The target was EDM80_04685, a bacterial protein of the UPF0235 family, and the sequence used here may be just one domain of it. The site of interest combined two helical segments and parts of two strands with neighboring loops, including a long stretch near the C-terminus.

Target sequence: MSRLEIKPTRDGLSLRLRVLPKGSHDRVSGPYGGALKVSVRAAPERGKATEAVVKLLAEVLGVPRKDVEVVSGLTSQDKVVVIRGRHGSAADLERVLLAECGEPVGSPWSGTLRCRG

The binder was a 124-residue nanobody, initially with no reliably modeled position on the target.

Starting sequence: EVQLVESGGGLVRAGGSLRLSCAASLRTSTFVIHKMGWFRQDPGKEREFVAAIYLWGGSPSYPDSVKGRFTISKDNARNAVYLQMNNLKPEDTAVYYCAVKVASEEDDRSSFYWGQGTQVTVSS

Computed backbone of the complex, before any changes:
């Protein structure tokens, strides 16, 4: 059963977000009624939270920022984004996003080593 | 339950090139490879991030020290990544480790796997 509403569009994959501004960290927080809940440090002022959301999603997904477009809810906590050019990857997108929720501290991409076999 | 095999290290003169390869073997299909990348380490120091690539999104990431000289690429069908290292410098000498982050539907624990490392030595 899918926990995120990810829909194909002409330009890519559409994803609903619930955005919590003024958080402690920029991070993905988990599913929320078919949307992905995200937290950003940026204030909710015009454009700032939106820019932080675009940056966060691009970093989490490994896509250029230009491929992440907020198409609805520019001044709302409830946003819709389109991830451009990724039509055939909807199931993998959900898995990647949910794998970022509840991640242990210390990503290997931050330059700090956490795990040793 | 992931095994990583690195290859391609060796000795090369400054200005030369090497290509590292890393293939991941997954025991089951319940894991999705989220990210793969390379780190390097001198004895007595922490591992330094070198390159990463997201297998879904395809974007690479590099620190400034290697940007423009190193290129990471992927082969999703083989669960493999490659690091092309050009214009090598003596300071690039290190053991290079492949790393993979996998996602599991059942598990919110850290699922990082590391290879055994391959030596890269760049002589003046």
């Amino acid at each position: 059963m899918s926990r995120l509403e990810i829909k194909p569009t002409r330009d890519g994959l559409s994803l609903r977000l619930r955005v919590l501004p003024k958080g402690s960290h920029d991070r993905v927080s988990g599913p929320y009624g078919g949307a992905l809940k995200v937290s950003v440090r940026a204030a909710p002022e015009r454009g700032k939270a939106t820019e932080a959301v675009v940056k966060l999603l691009a970093e989490v997904l490994g896509v250029p920022r230009k491929d992440v477009e907020v198409v609805s809810g520019l001044t709302s906590q409830d946003k819709v984004v389109v991830i451009r050019g990724r039509h055939g990857s909807a199931a993998d997108l959900e898995r990647v996003l949910l794998a970022e929720c509840g991640e242990p501290v210390g990503s290997p991409w931050s330059g700090t080593l956490r795990c040793r076999g | 339950e992931v095994q990583l095999v690195e290859s391609g290290g060796g000795l090369v003169r400054a200005g030369g090139s090497l290509r590292l390869s890393c293939a991941a073997s997954l025991r089951t299909s319940t894991f999705v490879i989220h990210k793969m990348g390379w780190f390097r380490q001198d004895p007595g120091k922490e591992r330094e991030f070198v390159a990463a690539i997201y297998l879904w999104g395809g974007s690479p990431s590099y620190p400034d020290s290697v940007k423009g000289r190193f290129t990471i690429s992927k082969d999703n069908a083989r669960n493999a990544v490659y690091l092309q290292m050009n214009n090598l410098k003596p300071e690039d000498t290190a053991v290079y480790y492949c790393a993979v982050k996998v996602a599991s539907e059942e598990d919110d624990r850290s699922s990082f796997y590391w290879g055994q490392g391959t030596q890269v030595t760049v002589s003046s």

Nothing was measured at the bench: every structure and every effect on binding was computed. Each variant was built from, and compared with, the best design so far, called the reference. Residues are numbered sequentially along each chain, not by an antibody scheme.

## Variant 1: a CDR1 pair

Glutamine in place of both Thr30 and Phe31 was predicted to enhance affinity over the starting design. The nanobody now settled into a defined position, although each glutamine only grazed the target's Arg95. Such light contact does little to explain the gain, and neither substitution can be credited alone. Both were kept, and this variant became the reference.

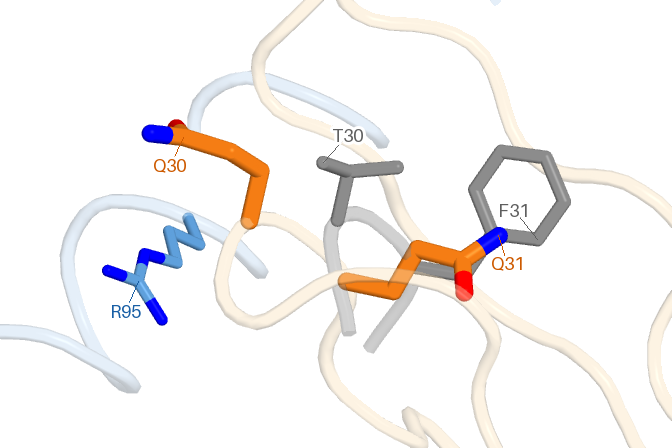
Glutamines at binder positions 30 and 31 near target Arg95, with old side chains in gray, new ones in orange and target residues in blue. Only one of the repeated predictions is pictured each time, with dashes for its possible hydrogen bonds; only those that persist from model to model count as bonds in the text.

## Variant 2: positions 54 and 112

Serine in place of Tyr54 (CDR2) and methionine in place of Phe112 (CDR3) left the binder about as sticky as the reference in the model. The tyrosine had rested against target Leu61 and Gly62; serine kept the Gly62 contact and hydrogen-bonded to the Leu61 backbone. Methionine, greasy like phenylalanine but more flexible, stayed against target Trp109 and also reached Pro108. Elsewhere, binder Lys35 gained a hydrogen bond to the target's Glu59 backbone. Neither aromatic ring seemed essential, but the reference stood.

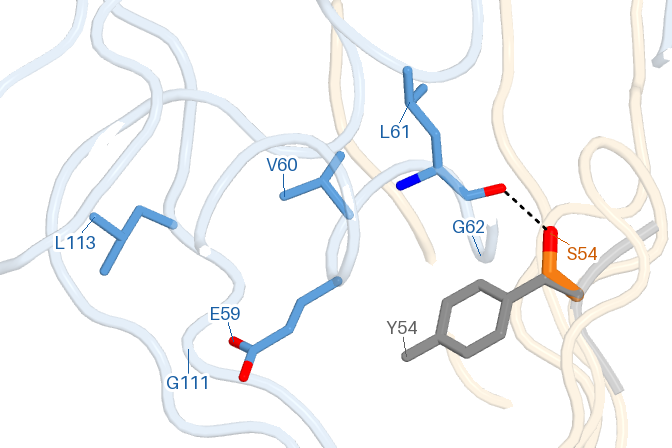
Serine in place of binder Tyr54, beside target residues Glu59 to Gly62.

## Variant 3: positions 37 and 54

The binder bearing alanine in place of Gly37 (CDR1) and isoleucine in place of Tyr54 was expected to engage the target about as tightly as the reference. Alanine's methyl group turned a glancing contact with target Trp109 into proper packing, and isoleucine covered Leu61 and Gly62 as tyrosine had. Binder Lys35 gained a salt bridge to target Glu100, while binder His34 lost a hydrogen bond to the target's Val60 backbone. These shifts may have canceled out, and neither substitution was kept.

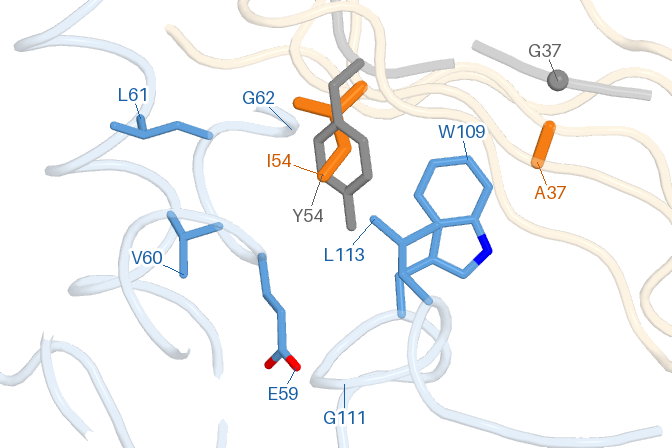
Isoleucine at binder position 54 and alanine at 37, with target Leu61, Gly62 and Trp109.

## Variant 4: positions 30 and 99

The modeled complex suggested that methionine in place of Gln30, with glutamate in place of Ala99 in CDR3, did not appreciably change binding. Methionine brushed target Arg95 just as glutamine had. Glutamate made only faint contact with target Trp109, against which alanine had packed. A charged group is a less natural partner for that ring, yet the pair carried no evident cost. The reference was unchanged.

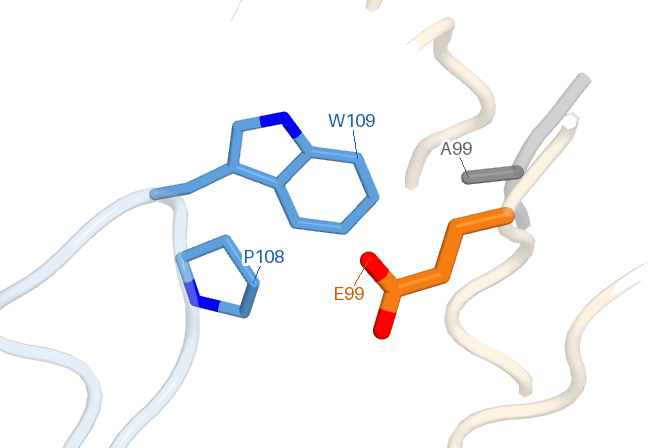
Glutamate in place of binder Ala99, near target Pro108 and Trp109.

## Variant 5: positions 37 and 100

The short version for lysine in place of Gly37 and leucine in place of Val100 (CDR3): likely worse binding. Both original residues had sat at the fringe of target Trp109, and the variant could no longer be placed reliably. Since alanine had been tolerated at 37, a long, charged lysine may have been too much for the space, though the larger leucine could also be responsible. Both were dropped.

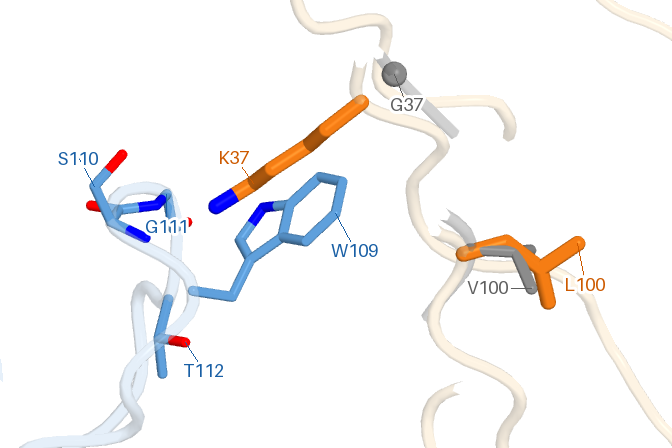
Lysine at binder position 37 and leucine at 100, laid onto the earlier design's pose near target Trp109 to Thr112.

## Variant 6: positions 58, 108 and 110

With leucine in place of Gly58 (CDR2), histidine in place of Asp108 and glycine in place of Ser110 (both CDR3), predicted affinity trailed the reference by a wide margin. No dependable complex emerged. Gly58 had formed a backbone-to-backbone hydrogen bond with target Gly62, Asp108 had made a salt bridge to target Arg3, and Ser110 had only skimmed target Ala99 and Glu103. Crowding the backbone pairing or removing the negative charge could each explain the loss. None of the three was retained.

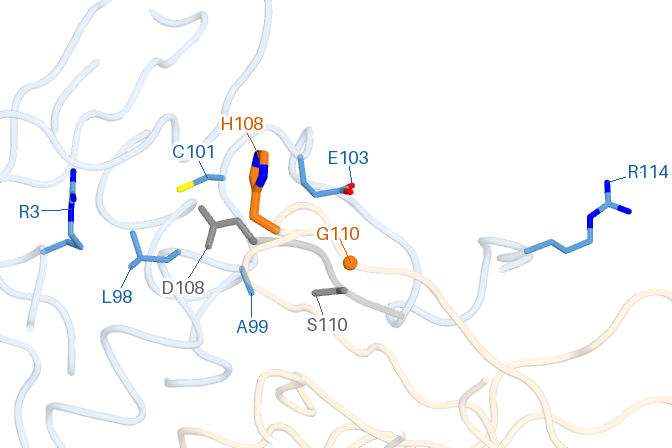
Histidine at binder position 108 and glycine at 110, with target Arg3, Ala99 and Glu103.

## Variant 7: a CDR2 pair

Glutamine in place of Trp56 and valine in place of Gly57 were predicted to reduce affinity sharply. The tryptophan had nestled among target Leu13, Leu61, Val63, Ile83 and Leu93, and hydrogen-bonded to the backbone of Gly88 and Ser89. The backbone of Gly57 had bonded to target Leu61 and His87. The variant had no convincing pose and was discarded. A polar glutamine would probably fill that hydrophobic pocket poorly, and branched valine cannot adopt many of the backbone shapes open to glycine.

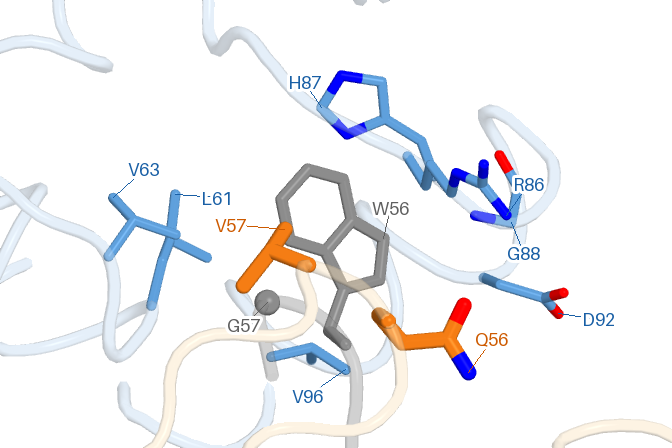
Glutamine at binder position 56 and valine at 57, among target Leu61, Val63, His87 and Gly88.

## Variant 8: positions 34, 101 and 110

Arginine in place of His34 (CDR1), threonine in place of Lys101 and asparagine in place of Ser110 (both CDR3) rendered the modeled binder far stickier toward the target.

Histidine had packed against target Val96 and Glu100, with hydrogen bonds to Glu100 and the Val60 backbone. The longer arginine bonded to the backbone of Val96 and Glu100 and lay against Cys101. Threonine gave up lysine's salt bridge to target Glu100 for a hydrogen bond to Trp109. Where serine had hardly made contact, asparagine packed against target Glu100 and Pro104 and bonded to the Gly102 backbone.

The whole binder shifted too: its Glu105 switched salt-bridge partners from target Arg95 to Arg3, and its Phe39 met target Pro108. A closer fit to the loop following the target's helix plausibly drove the gain. This variant became the reference.

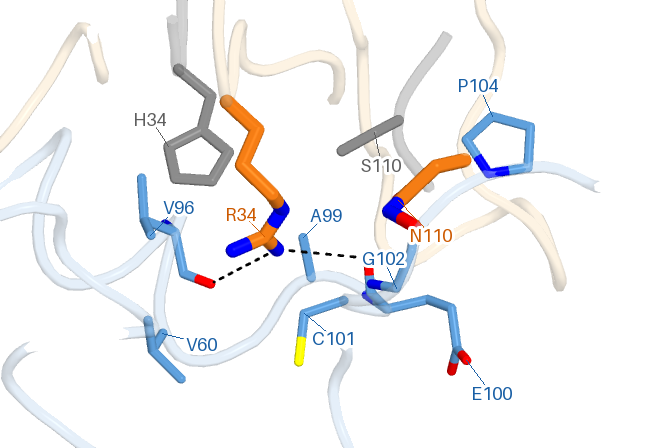
Arginine at binder position 34 and asparagine at 110, with target Val96, Glu100, Cys101, Gly102 and Pro104.

## Variant 9: positions 101 and 110

The binder bearing lysine in place of Thr101 and serine in place of Asn110, the original residues, was expected to engage the target far less tightly than the reference. Lysine traded the hydrogen bond to target Trp109 for a salt bridge to Glu103, while serine held no lasting contact. The pose moved, and binder Arg34 left target Cys101 for a salt bridge with Glu100. Arginine alone evidently could not sustain the previous gain, even with new charge pairs. Thr101 and Asn110 stayed.

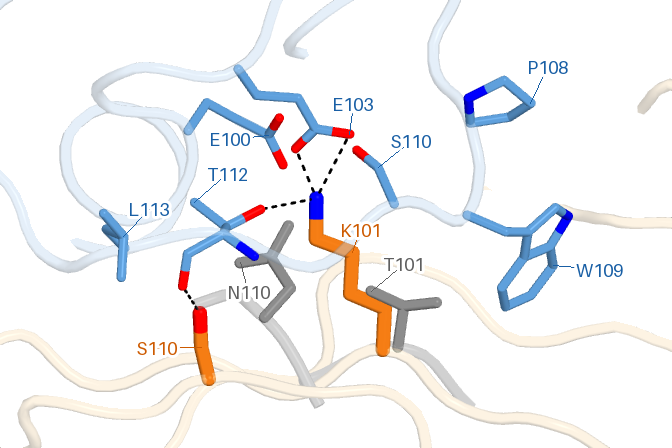
Serine at binder position 110 and lysine at 101, with target Glu100, Glu103 and Trp109.

## Variant 10: positions 58 and 110

The model suggested that lysine in place of Gly58 and isoleucine in place of Asn110 greatly loosened binding. Without a trustworthy pose, neither the glycine's backbone pairing with target Gly62 nor the asparagine's fit against Glu100, Gly102 and Pro104 could be traced. Like leucine earlier, lysine may have been too bulky at 58, but isoleucine could share the blame. The reference held.

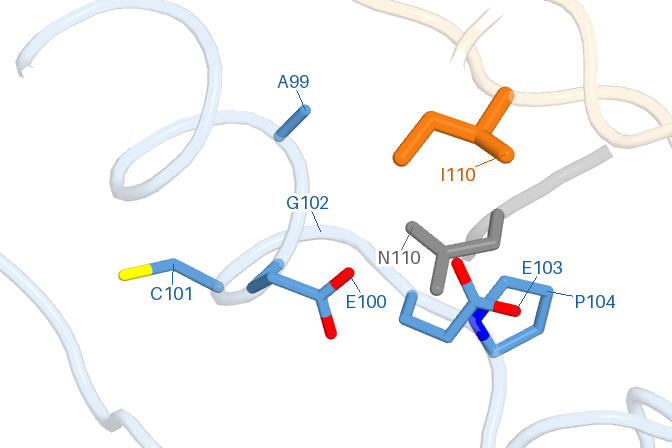
Isoleucine in place of binder Asn110, beside target residues Ala99 to Pro104.

## Variant 11: positions 56, 57 and 105

For glycine in place of Trp56, methionine in place of Gly57 and serine in place of Glu105 (CDR3), the verdict was likely much worse binding. The substitutions removed the ring that filled the target's pocket, added bulk where the binder's backbone paired with target Leu61, and took away the charge facing target Arg3. Any of these could explain why no stable placement was found, and none was carried forward.

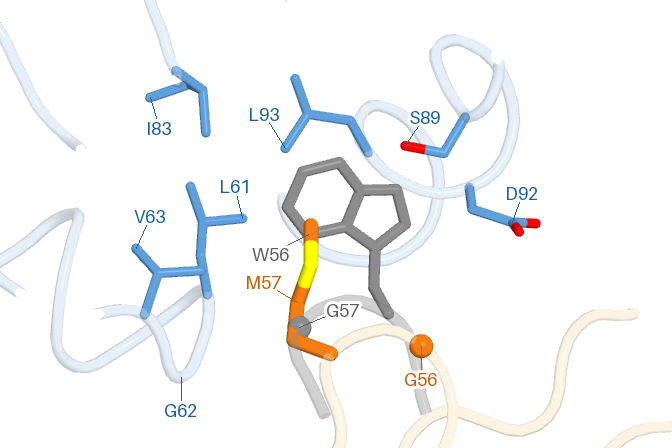
Glycine at binder position 56 and methionine at 57, with target Leu61, Val63, Ile83 and Leu93.

## Variant 12: positions 34 and 57

The computed affinity conferred by lysine in place of Arg34 and proline in place of Gly57 fell far below the reference's. The binder's position became uncertain. Lysine keeps the charge but lacks the broad guanidinium group with which arginine can bridge backbone atoms, such as those of target Val96 and Glu100. Proline restricts the loop and has no backbone NH, which may have disrupted the pairing with target Leu61. Both were rejected.

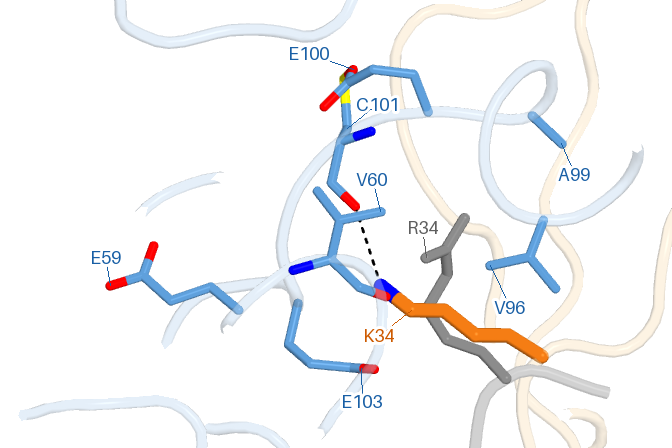
Lysine in place of binder Arg34, near target Val96, Glu100 and Cys101.

## Variant 13: positions 104 and 110

Valine in place of Ser104 (CDR3) and glutamine in place of Asn110 were predicted to lower affinity substantially. Serine had made only slight contact with target Ala99 and Glu100, whereas asparagine had fitted closely by Gly102 and Pro104. Glutamine's extra carbon may have spoiled that fit, or valine may have reshaped the loop. With no credible complex to inspect, the cause remained open and the reference stayed.

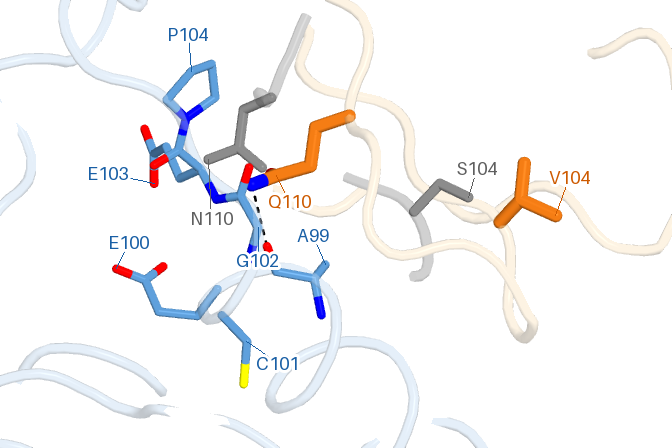
Glutamine at binder position 110 and valine at 104, alongside target residues Ala99 to Pro104.

## Variant 14: positions 34 and 57

Isoleucine in place of Arg34 and histidine in place of Gly57 made the binder much less sticky in the model, leaving it without a settled pose. Isoleucine's side chain cannot offer arginine's hydrogen bonds to the target backbone, and histidine put a ring where the binder had approached target Leu61 closely. Neither was kept. Every replacement of Gly57 had accompanied a large predicted loss, though always alongside another substitution.

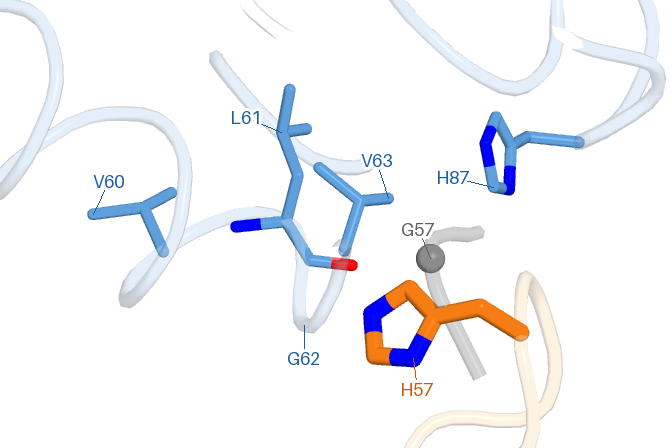
Histidine in place of binder Gly57, near target Leu61, Gly62 and His87.

## Variant 15: positions 110 and 112

The binder bearing proline in place of Asn110 and leucine in place of Phe112 was expected to engage the target more tightly than the reference. Proline gave up the hydrogen bond to target Gly102 but packed along Glu100, Cys101, Gly102 and Pro104, suggesting that a compact fit mattered more than that bond. Leucine kept phenylalanine's contacts with target Pro104 and Pro108 but not Trp109. Elsewhere, binder Arg109 reached target Val105, and the backbone of binder Ser29 bonded to target Arg95. Both substitutions were kept, their separate contributions unknown.

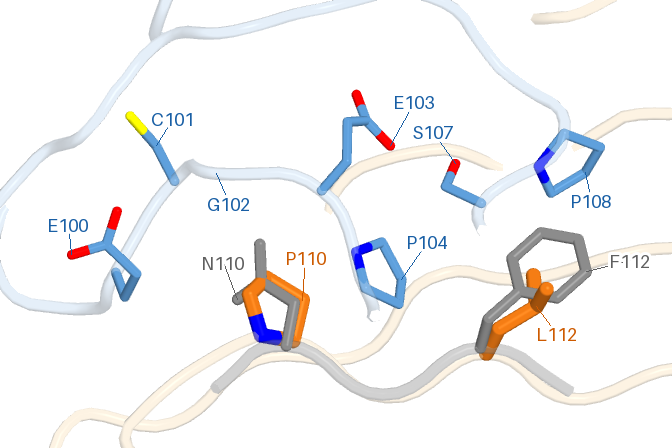
Proline at binder position 110 and leucine at 112, with target Glu100 to Pro104 and Pro108.

## What the target asked for

Variant 15 was the best design overall, with a confidently modeled interface and far better predicted binding than the start. It carried Gln30, Gln31, Arg34, Thr101, Pro110 and Leu112.

Final sequence: EVQLVESGGGLVRAGGSLRLSCAASLRTSQQVIRKMGWFRQDPGKEREFVAAIYLWGGSPSYPDSVKGRFTISKDNARNAVYLQMNNLKPEDTAVYYCAVTVASEEDDRPSLYWGQGTQVTVSS

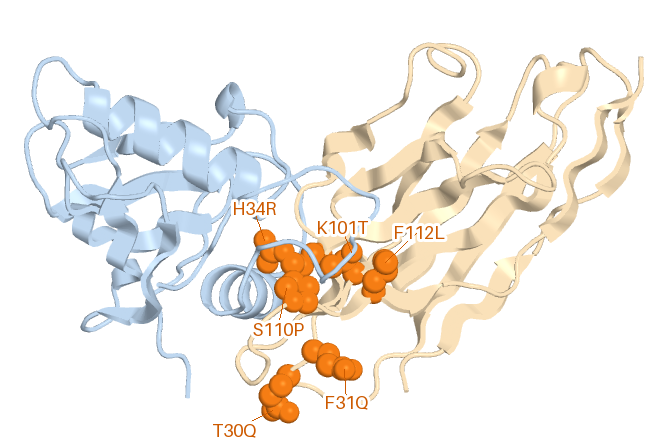
The final complex, with the target in pale blue, the binder in pale orange and side chains that differ from the start as orange spheres.

The predictions favored two main areas of contact. In CDR2, a large aromatic Trp56 filled the target's hydrophobic pocket, while Gly57 and Gly58 let the backbone pair with target Leu61 and Gly62. Along the target's C-terminal loop, the preferred combination was arginine at binder position 34, a small threonine at 101 and a compact residue at 110, with proline in the best design and asparagine before it. Nonpolar binder residues Phe39, Phe49, Leu112 and Trp114 covered target Pro108 and Trp109, and binder Glu105 and Lys35 supplied opposite charges to target Arg3 and Glu103.

Binder positions 30, 54, 99 and 112 appeared more forgiving. The predictions argued against shrinking Trp56, adding side chains at 57 or 58, putting lysine at 37, replacing Arg34, or using isoleucine or glutamine at 110, though each warning came from variants with several substitutions. Close packing and backbone pairing seemed to count for more than extra salt bridges.